Q: A phenylalanine sits on a strand of the target, just ahead of two loop aspartates. The target is a SUKH-3 domain containing protein from Mucilaginibacter, possibly one domain of it, and the design is a 94-residue minibinder.

Target: MFRFSDKTYKVLVDAGWHPQRNYDIGSFKECILNNGYRMSPIIEQFLMSYGGLKIEYNRKNGTKNSFHFDARTAIERVDDLWAQTTYYERLKVGLCVVGQADTDHLTLMMDETGKFYGGFDDFLCFIAESGEEAIEAMCSDREFEEIT

Starting binder: FHGLTPEESVEVAIELLREVGDKYGQDAIDMLDEVIEILIDTKKNIGLGNKERLEELKMEVYRAMHKIFREMPVIADEAGFILPEVIKAIKEAL

Computed backbone of the complex, before any changes:
């Protein structure tokens, strides 16, 4: 059972999250499927809880940063070639675009098992083993593991 | 950076990053000085034709972009305009 740190829990609640949140993801699901991504049950459950949220947090150095799970906006902003071909060729797993981080400069993606990745252009990193762990990692300023 | 050689493109990027640092203050200068060191090494290795080192430096530039995006969002848009030109210059030299 995953437990957010007090800091992460607070910024989630401030953004409108609660443990029983059940967001209507019909628009996200349609956009994801129409753009050729696969939506596993794990990705679906993640978006039902966190979809549509924009989370603002303070970094340890005092600057503000943000991430969001508006999958439609993220898909409209990403070059589909990177997620569906370039990153696939490096990882050998399919990725579904679910959001953006770092003030919209990092694309957030999930594989079918719930692992979380970030990328832009040739840069690709592993963030966490699950969506909840990824949220905690971003809010807690954890280093992401670069994938070469 | 139309019409520039790869080395000239990196030189222009260095100049533009210094201007960004001057515009946004000491915290930006400190971060961008680290990036400029990478770019100086990039320009040198373009001139030397050291493709193995250029592959490494390409990834150092991407890591620098990632660090800026995460740690200093106030300059992220300007860095995201400038640094891809360095990536392009490296790729052309490879």
């Amino acid at each position: 059972m995953f437990r957010f740190s007090d800091k992460t829990y607070k910024v989630l609640v401030d953004a409108g999250w609660h443990p029983q949140r059940n967001y209507d993801i019909g628009s996200f699901k349609e956009c994801i499927l129409n753009n050729g991504y696969r939506m596993s049950p794990i990705i679906e459950q993640f978006l039902m809880s966190y979809g549509g949220l924009k989370i603002e947090y303070n970094r340890k150095n005092g600057t503000k940063n943000s991430f969001h799970f508006d999958a439609r906006t993220a898909i409209e902003r990403v070059d589909d070639l990177w997620a569906q071909t370039t990153y696939y060729e490096r990882l050998k797993v399919g990725l579904c675009v679910v959001g953006q981080a770092d003030t919209d400069h990092l694309t957030l993606m999930m594989d079918e098992t719930g692992k979380f990745y970030g990328g832009f252009d040739d840069f690709l990193c592993f963030i966490a083993e699950s969506g909840e762990e990824a949220i905690e990692a971003m809010c807690s300023d954890r280093e992401f593991e670069e994938i070469t | 950076f139309h019409g520039l050689t790869p080395e000239e493109s990196v030189e222009v990027a260095i100049e533009l990053l210094r201007e960004v640092g001057d515009k946004y203050g000491q915290d930006a200068i400190d971060m961008l000085d680290e990036v400029i060191e990478i770019l100086i090494d990039t320009k040198k290795n373009i001139g030397l034709g050291n493709k193995e080192r250029l592959e490494e430096l390409k990834m150092e530039v991407y890591r620098a972009m990632h660090k800026i995006f995460r740690e200093m969002p106030v300059i992220a848009d300007e860095a995201g305009f400038i640094l891809p030109e360095v990536i392009k210059a490296i790729k052309e030299a490879l």

How do they meet?

A: All structures and outcomes here are computed, and none is measured. That phenylalanine, the target's F120, lies against binder helix 3, while binder R70 pairs with target D102. Each variant is compared with the reference, the best design so far.

Q: Were the binder to carry E71I and A76S, how would it fare?

A: Likely better, and it becomes the reference. In helix 3, E71 rests against target R59, whereas I71 hydrogen-bonds through its backbone to target N61. In helix 4, S76 gives up alanine's contact with target H105. Binder F69 and P73 now engage target R59, but neither substitution can be credited alone.

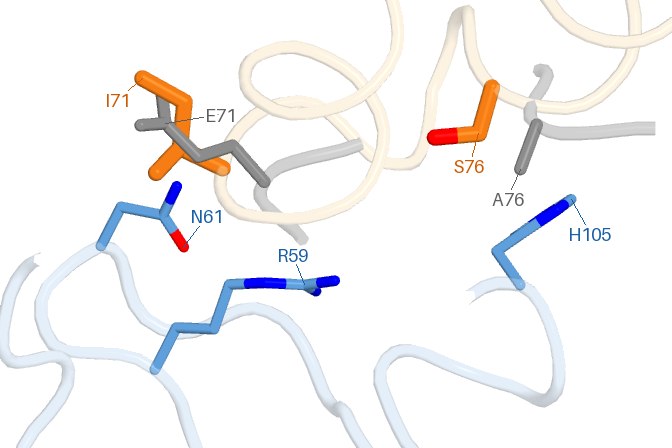
E71I and A76S near target R59, N61 and H105, with old side chains gray, new ones orange and target residues blue. Each close-up shows one of several predicted models, with close polar atoms joined by dashes; the description keeps to bonds found in a majority of the models.

Q: Do H66N and R70N reduce affinity?

A: Yes, predicted affinity falls sharply, with no reliable placement of the binder. In the reference, H66 lies against target F120 and F123, while R70 bridges to target D102 and touches F144. Short, neutral asparagines probably cannot cover the same ground.

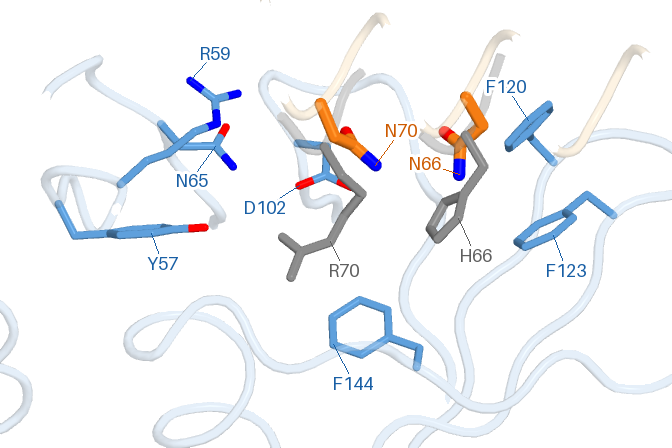
H66N and R70N laid onto the earlier pose, near target D102, F120 and F123.

Q: Does the variant with R70M and P73S bind more tightly?

A: No, far less tightly in the prediction. Uncharged M70 keeps only the backbone hydrogen bond to target R59. In helix 4, S73 trades proline's packing against target R59 and T63 for a hydrogen bond to that arginine.

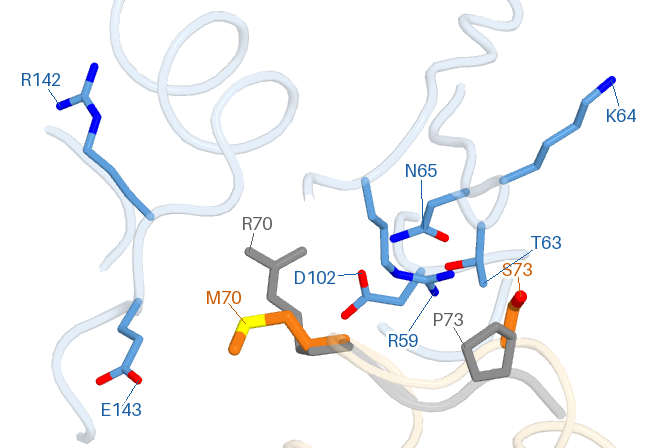
R70M and P73S near target R59, T63 and D102.

Q: How would Y62R with R70W fare?

A: Likely far worse, and the binder's position becomes uncertain. The pair removes both the helix 3 tyrosine lying along target F120, D121, D122 and F123 and the charge facing target D102. Either loss could be responsible.

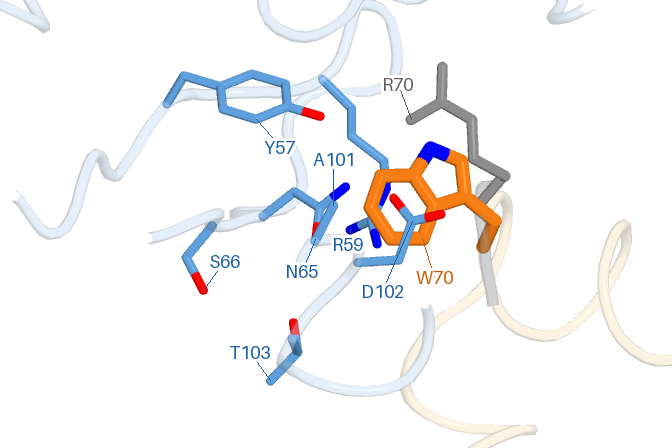
R70W laid onto the earlier pose, near target R59, N65 and D102.

Q: Does Y62F alone reduce affinity?

A: No, predicted affinity seems steady, and the reference keeps its tyrosine. Phenylalanine covers the same target stretch, F120 to F123, which suggests that the hydroxyl adds little here.

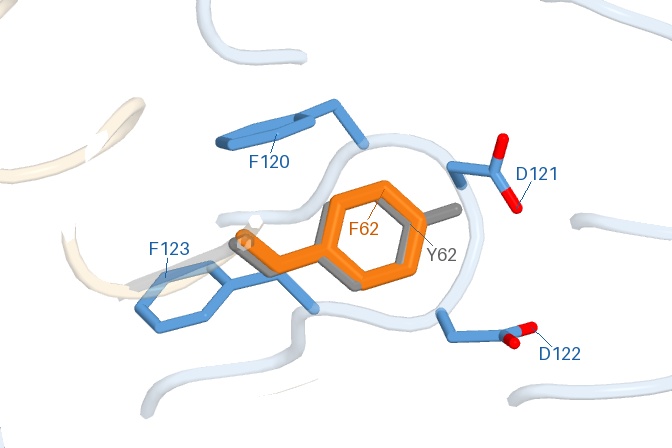
Y62F beside target F120, D121, D122 and F123.

Q: Does the M65I variant bind more tightly?

A: Yes, it is predicted to, and I65 is carried forward. Both side chains reach from helix 3 to target F120, so the contacts do not explain the gain. The less flexible isoleucine may fit that ring at a lower cost in lost motion.

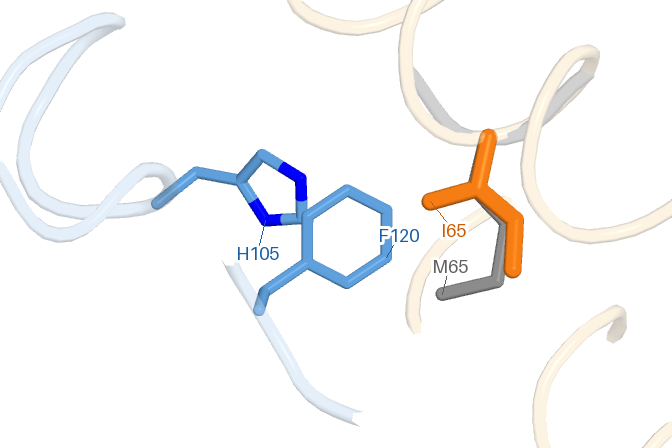
M65I near target H105 and F120.

Q: How would the binder fare with M59H and P84S?

A: Likely better, so both join the reference. Binder M59, in helix 3, touches target D122; H59 instead hydrogen-bonds to target E146 and rests against it and T148. Binder Y62 and K91 also gain polar contacts with the target's paired aspartates. Position 84 has no lasting target contact either way, though serine might ease helix 4, so the credit stays undivided.

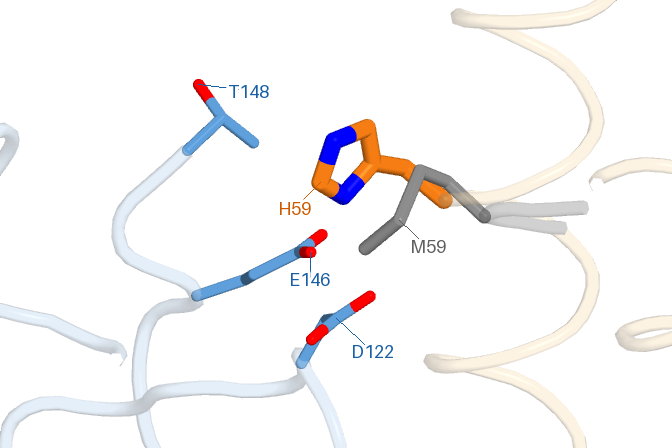
M59H near target D122, E146 and T148.

Q: Do F69L and R70T reduce affinity?

A: Yes, computed affinity drops steeply. In helix 3, L69 touches target H105 as phenylalanine does. T70 loses arginine's contacts with target D102, R142 and F144, the more visible change, although leucine may also cost something.

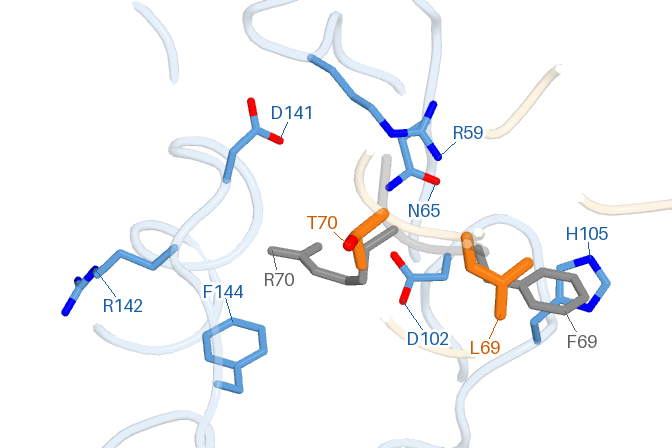
F69L and R70T near target D102, H105, R142 and F144.

Q: Does the P73A variant bind more tightly?

A: No, much less tightly by prediction. Alanine keeps proline's contact with target T63 but loses the one with target R59, and binder H59 slips off target T148. These shifts look modest for so large a decline.

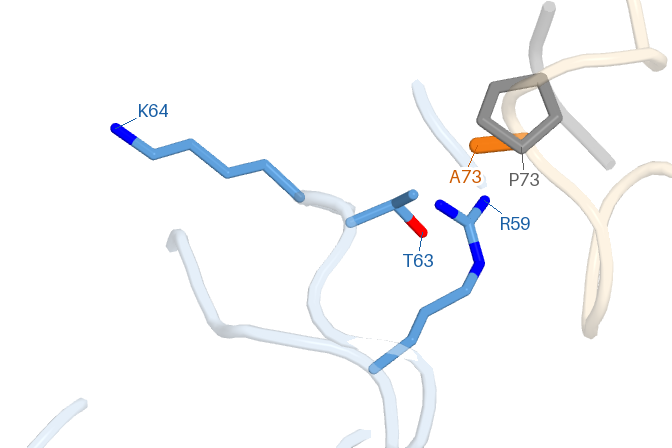
P73A near target R59, T63 and K64.

Q: Were the binder to carry H66E and F69Y, how would it fare?

A: Likely far worse. Y69 keeps phenylalanine's contacts. E66 still touches target F123 and adds F120, but brings a negative charge close to target D102, and binder R70 loses its salt bridge there. Repulsion is a plausible cause, though the substitutions come together.

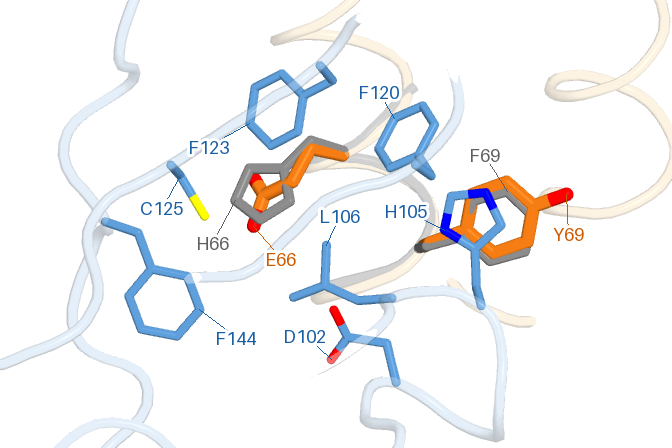
H66E and F69Y near target D102, H105, F120 and F123.

Q: Do R70H and K91T reduce affinity?

A: Yes, a large decrease is predicted. H70 keeps much of arginine's footprint, but a hydrogen bond replaces the salt bridge to target D102. In helix 4, T91 loses lysine's salt bridges to target D121 and D122, and binder H59 also disengages. Shedding positive charge probably suits this acidic surface poorly.

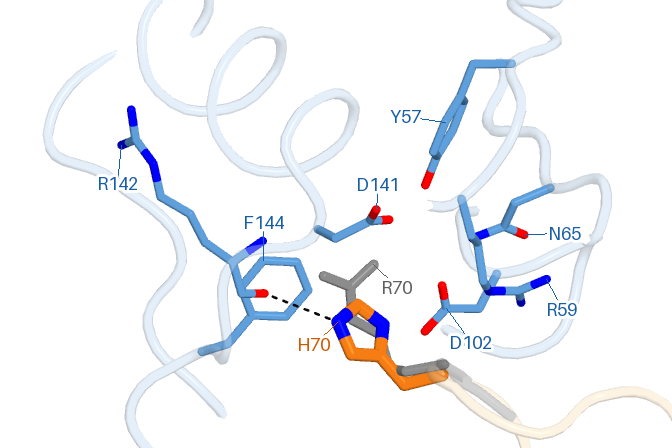
R70H near target D102, R142 and F144.

Q: Does the F69V variant bind more tightly?

A: No, modelled binding is far weaker. Valine retains the backbone hydrogen bond to target R59 and still touches target H105, so the contacts alone do not explain it. A small, beta-branched side chain may fill the space less well and destabilize the helix.

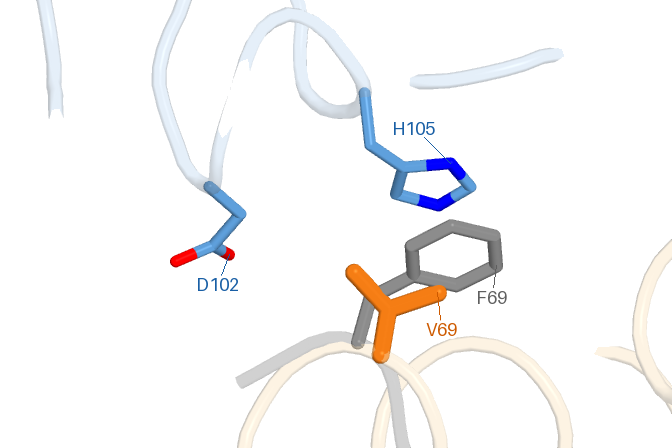
F69V near target D102 and H105.

Q: How would Y62I fare?

A: Likely far worse. Isoleucine touches target F120 and D121, but loses tyrosine's reach to D122 and F123 and its hydrogen bond to D121. Since phenylalanine is tolerated, the broad aromatic ring appears to be what matters.

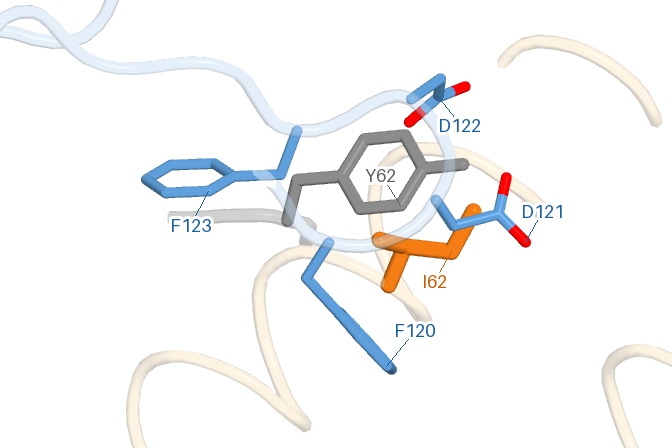
Y62I beside target F120, D121, D122 and F123.

Q: Do F69H and R70V reduce affinity?

A: Yes, heavily in the prediction, which settles on no dependable arrangement. A more polar ring replaces the phenylalanine that meets target H105, and valine lacks the length and charge to pair with target D102. Their shares cannot be separated.

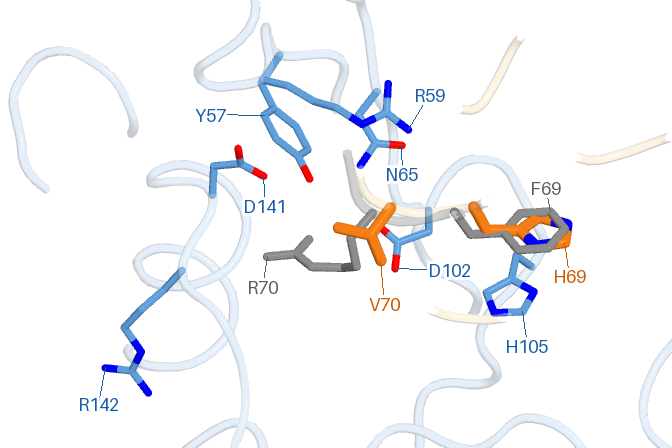
F69H and R70V near target R59, D102 and H105.

Q: Does the variant with R63H and F69D bind more tightly?

A: No, it is expected to bind far less tightly, and its docking is uncertain. Binder R63, in helix 3, forms a salt bridge with target E146 that a mostly neutral histidine is unlikely to keep. D69 puts an acid where a hydrophobic ring meets target H105.

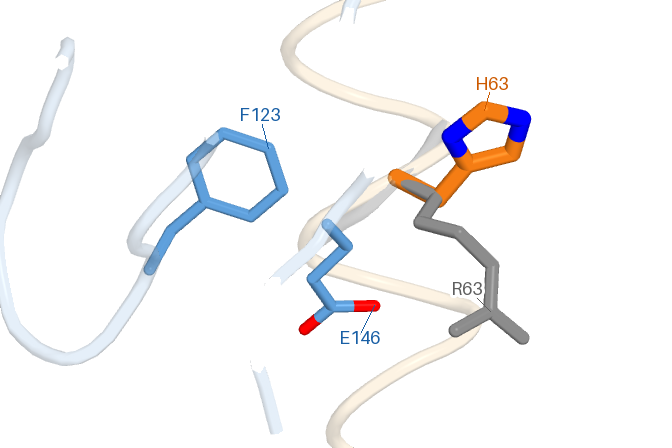
R63H laid onto the earlier pose, near target F123 and E146.

Q: How would F69M with R70W fare?

A: Likely far worse. M69 preserves the contact with target H105. W70 leaves target D102 and F144 to lie along D141, R142 and E143, hydrogen-bonding to D141. Those new contacts apparently do not make up for what the pair removes.

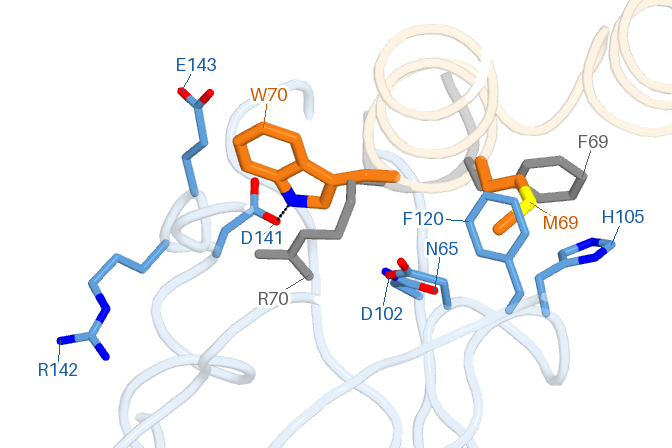
F69M and R70W near target D102, H105, D141, R142 and E143.

Q: Does H59P reduce affinity?

A: Yes, predicted affinity falls a long way. Proline loses histidine's contacts with target E146 and T148. It also lacks a backbone amide hydrogen, so it may distort helix 3, which carries most of the interface.

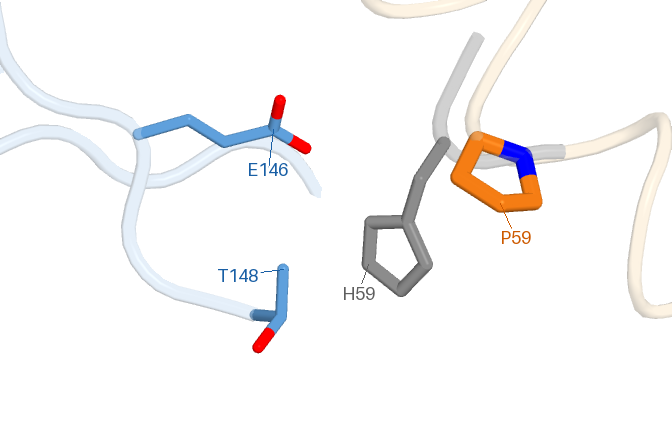
H59P near target E146 and T148.

Q: Does the P73G variant bind more tightly?

A: No, about as tightly in the prediction, so proline stays. Glycine only grazes target R59 and T63, so lost packing alone cannot explain alanine's result. Binder H66 and K67 gain contacts with target F144 and E143, respectively, hinting at a compensating adjustment.

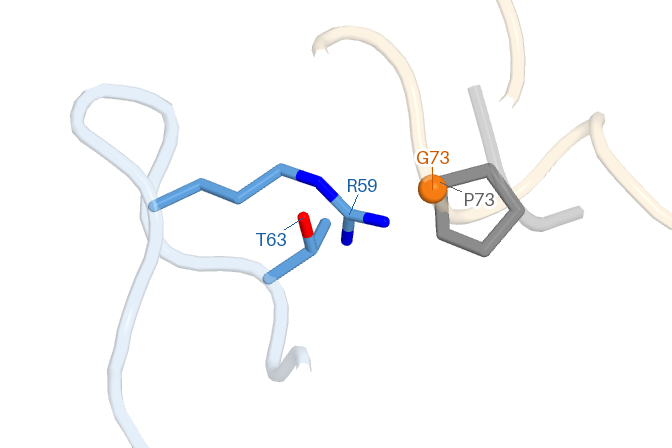
P73G near target R59 and T63.

Q: Which design is best overall?

A: The one carrying M59H, M65I, E71I, A76S and P84S. It is predicted to be far better than the start, with a confidently modelled interface.

Final binder: FHGLTPEESVEVAIELLREVGDKYGQDAIDMLDEVIEILIDTKKNIGLGNKERLEELKHEVYRAIHKIFRIMPVISDEAGFILSEVIKAIKEAL

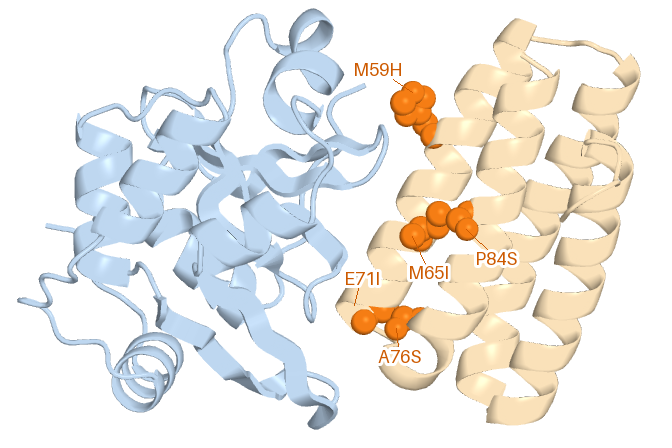
The final complex, with the target pale blue, the binder pale orange and side chains that differ from the start as orange spheres.

Q: What does this target want from a binder?

A: The predictions favor a helix that combines hydrophobic packing with positive charge. They favor tyrosine or phenylalanine at binder position 62 across target F120 to F123, isoleucine at 65 against target F120, and phenylalanine at 69 against target H105. Arginine at binder position 70 pairs with target D102, and every variant replacing it fares far worse, though each carries a second substitution.

With less direct evidence, they favor keeping binder H59 and R63 facing target E146, H66 against target F123, and K91 by target D121 and D122. Binder position 73 accepts proline or glycine. The predictions argue against alanine there, proline at 59, small branched side chains at 62 or 69 and, more tentatively, an acid near target D102.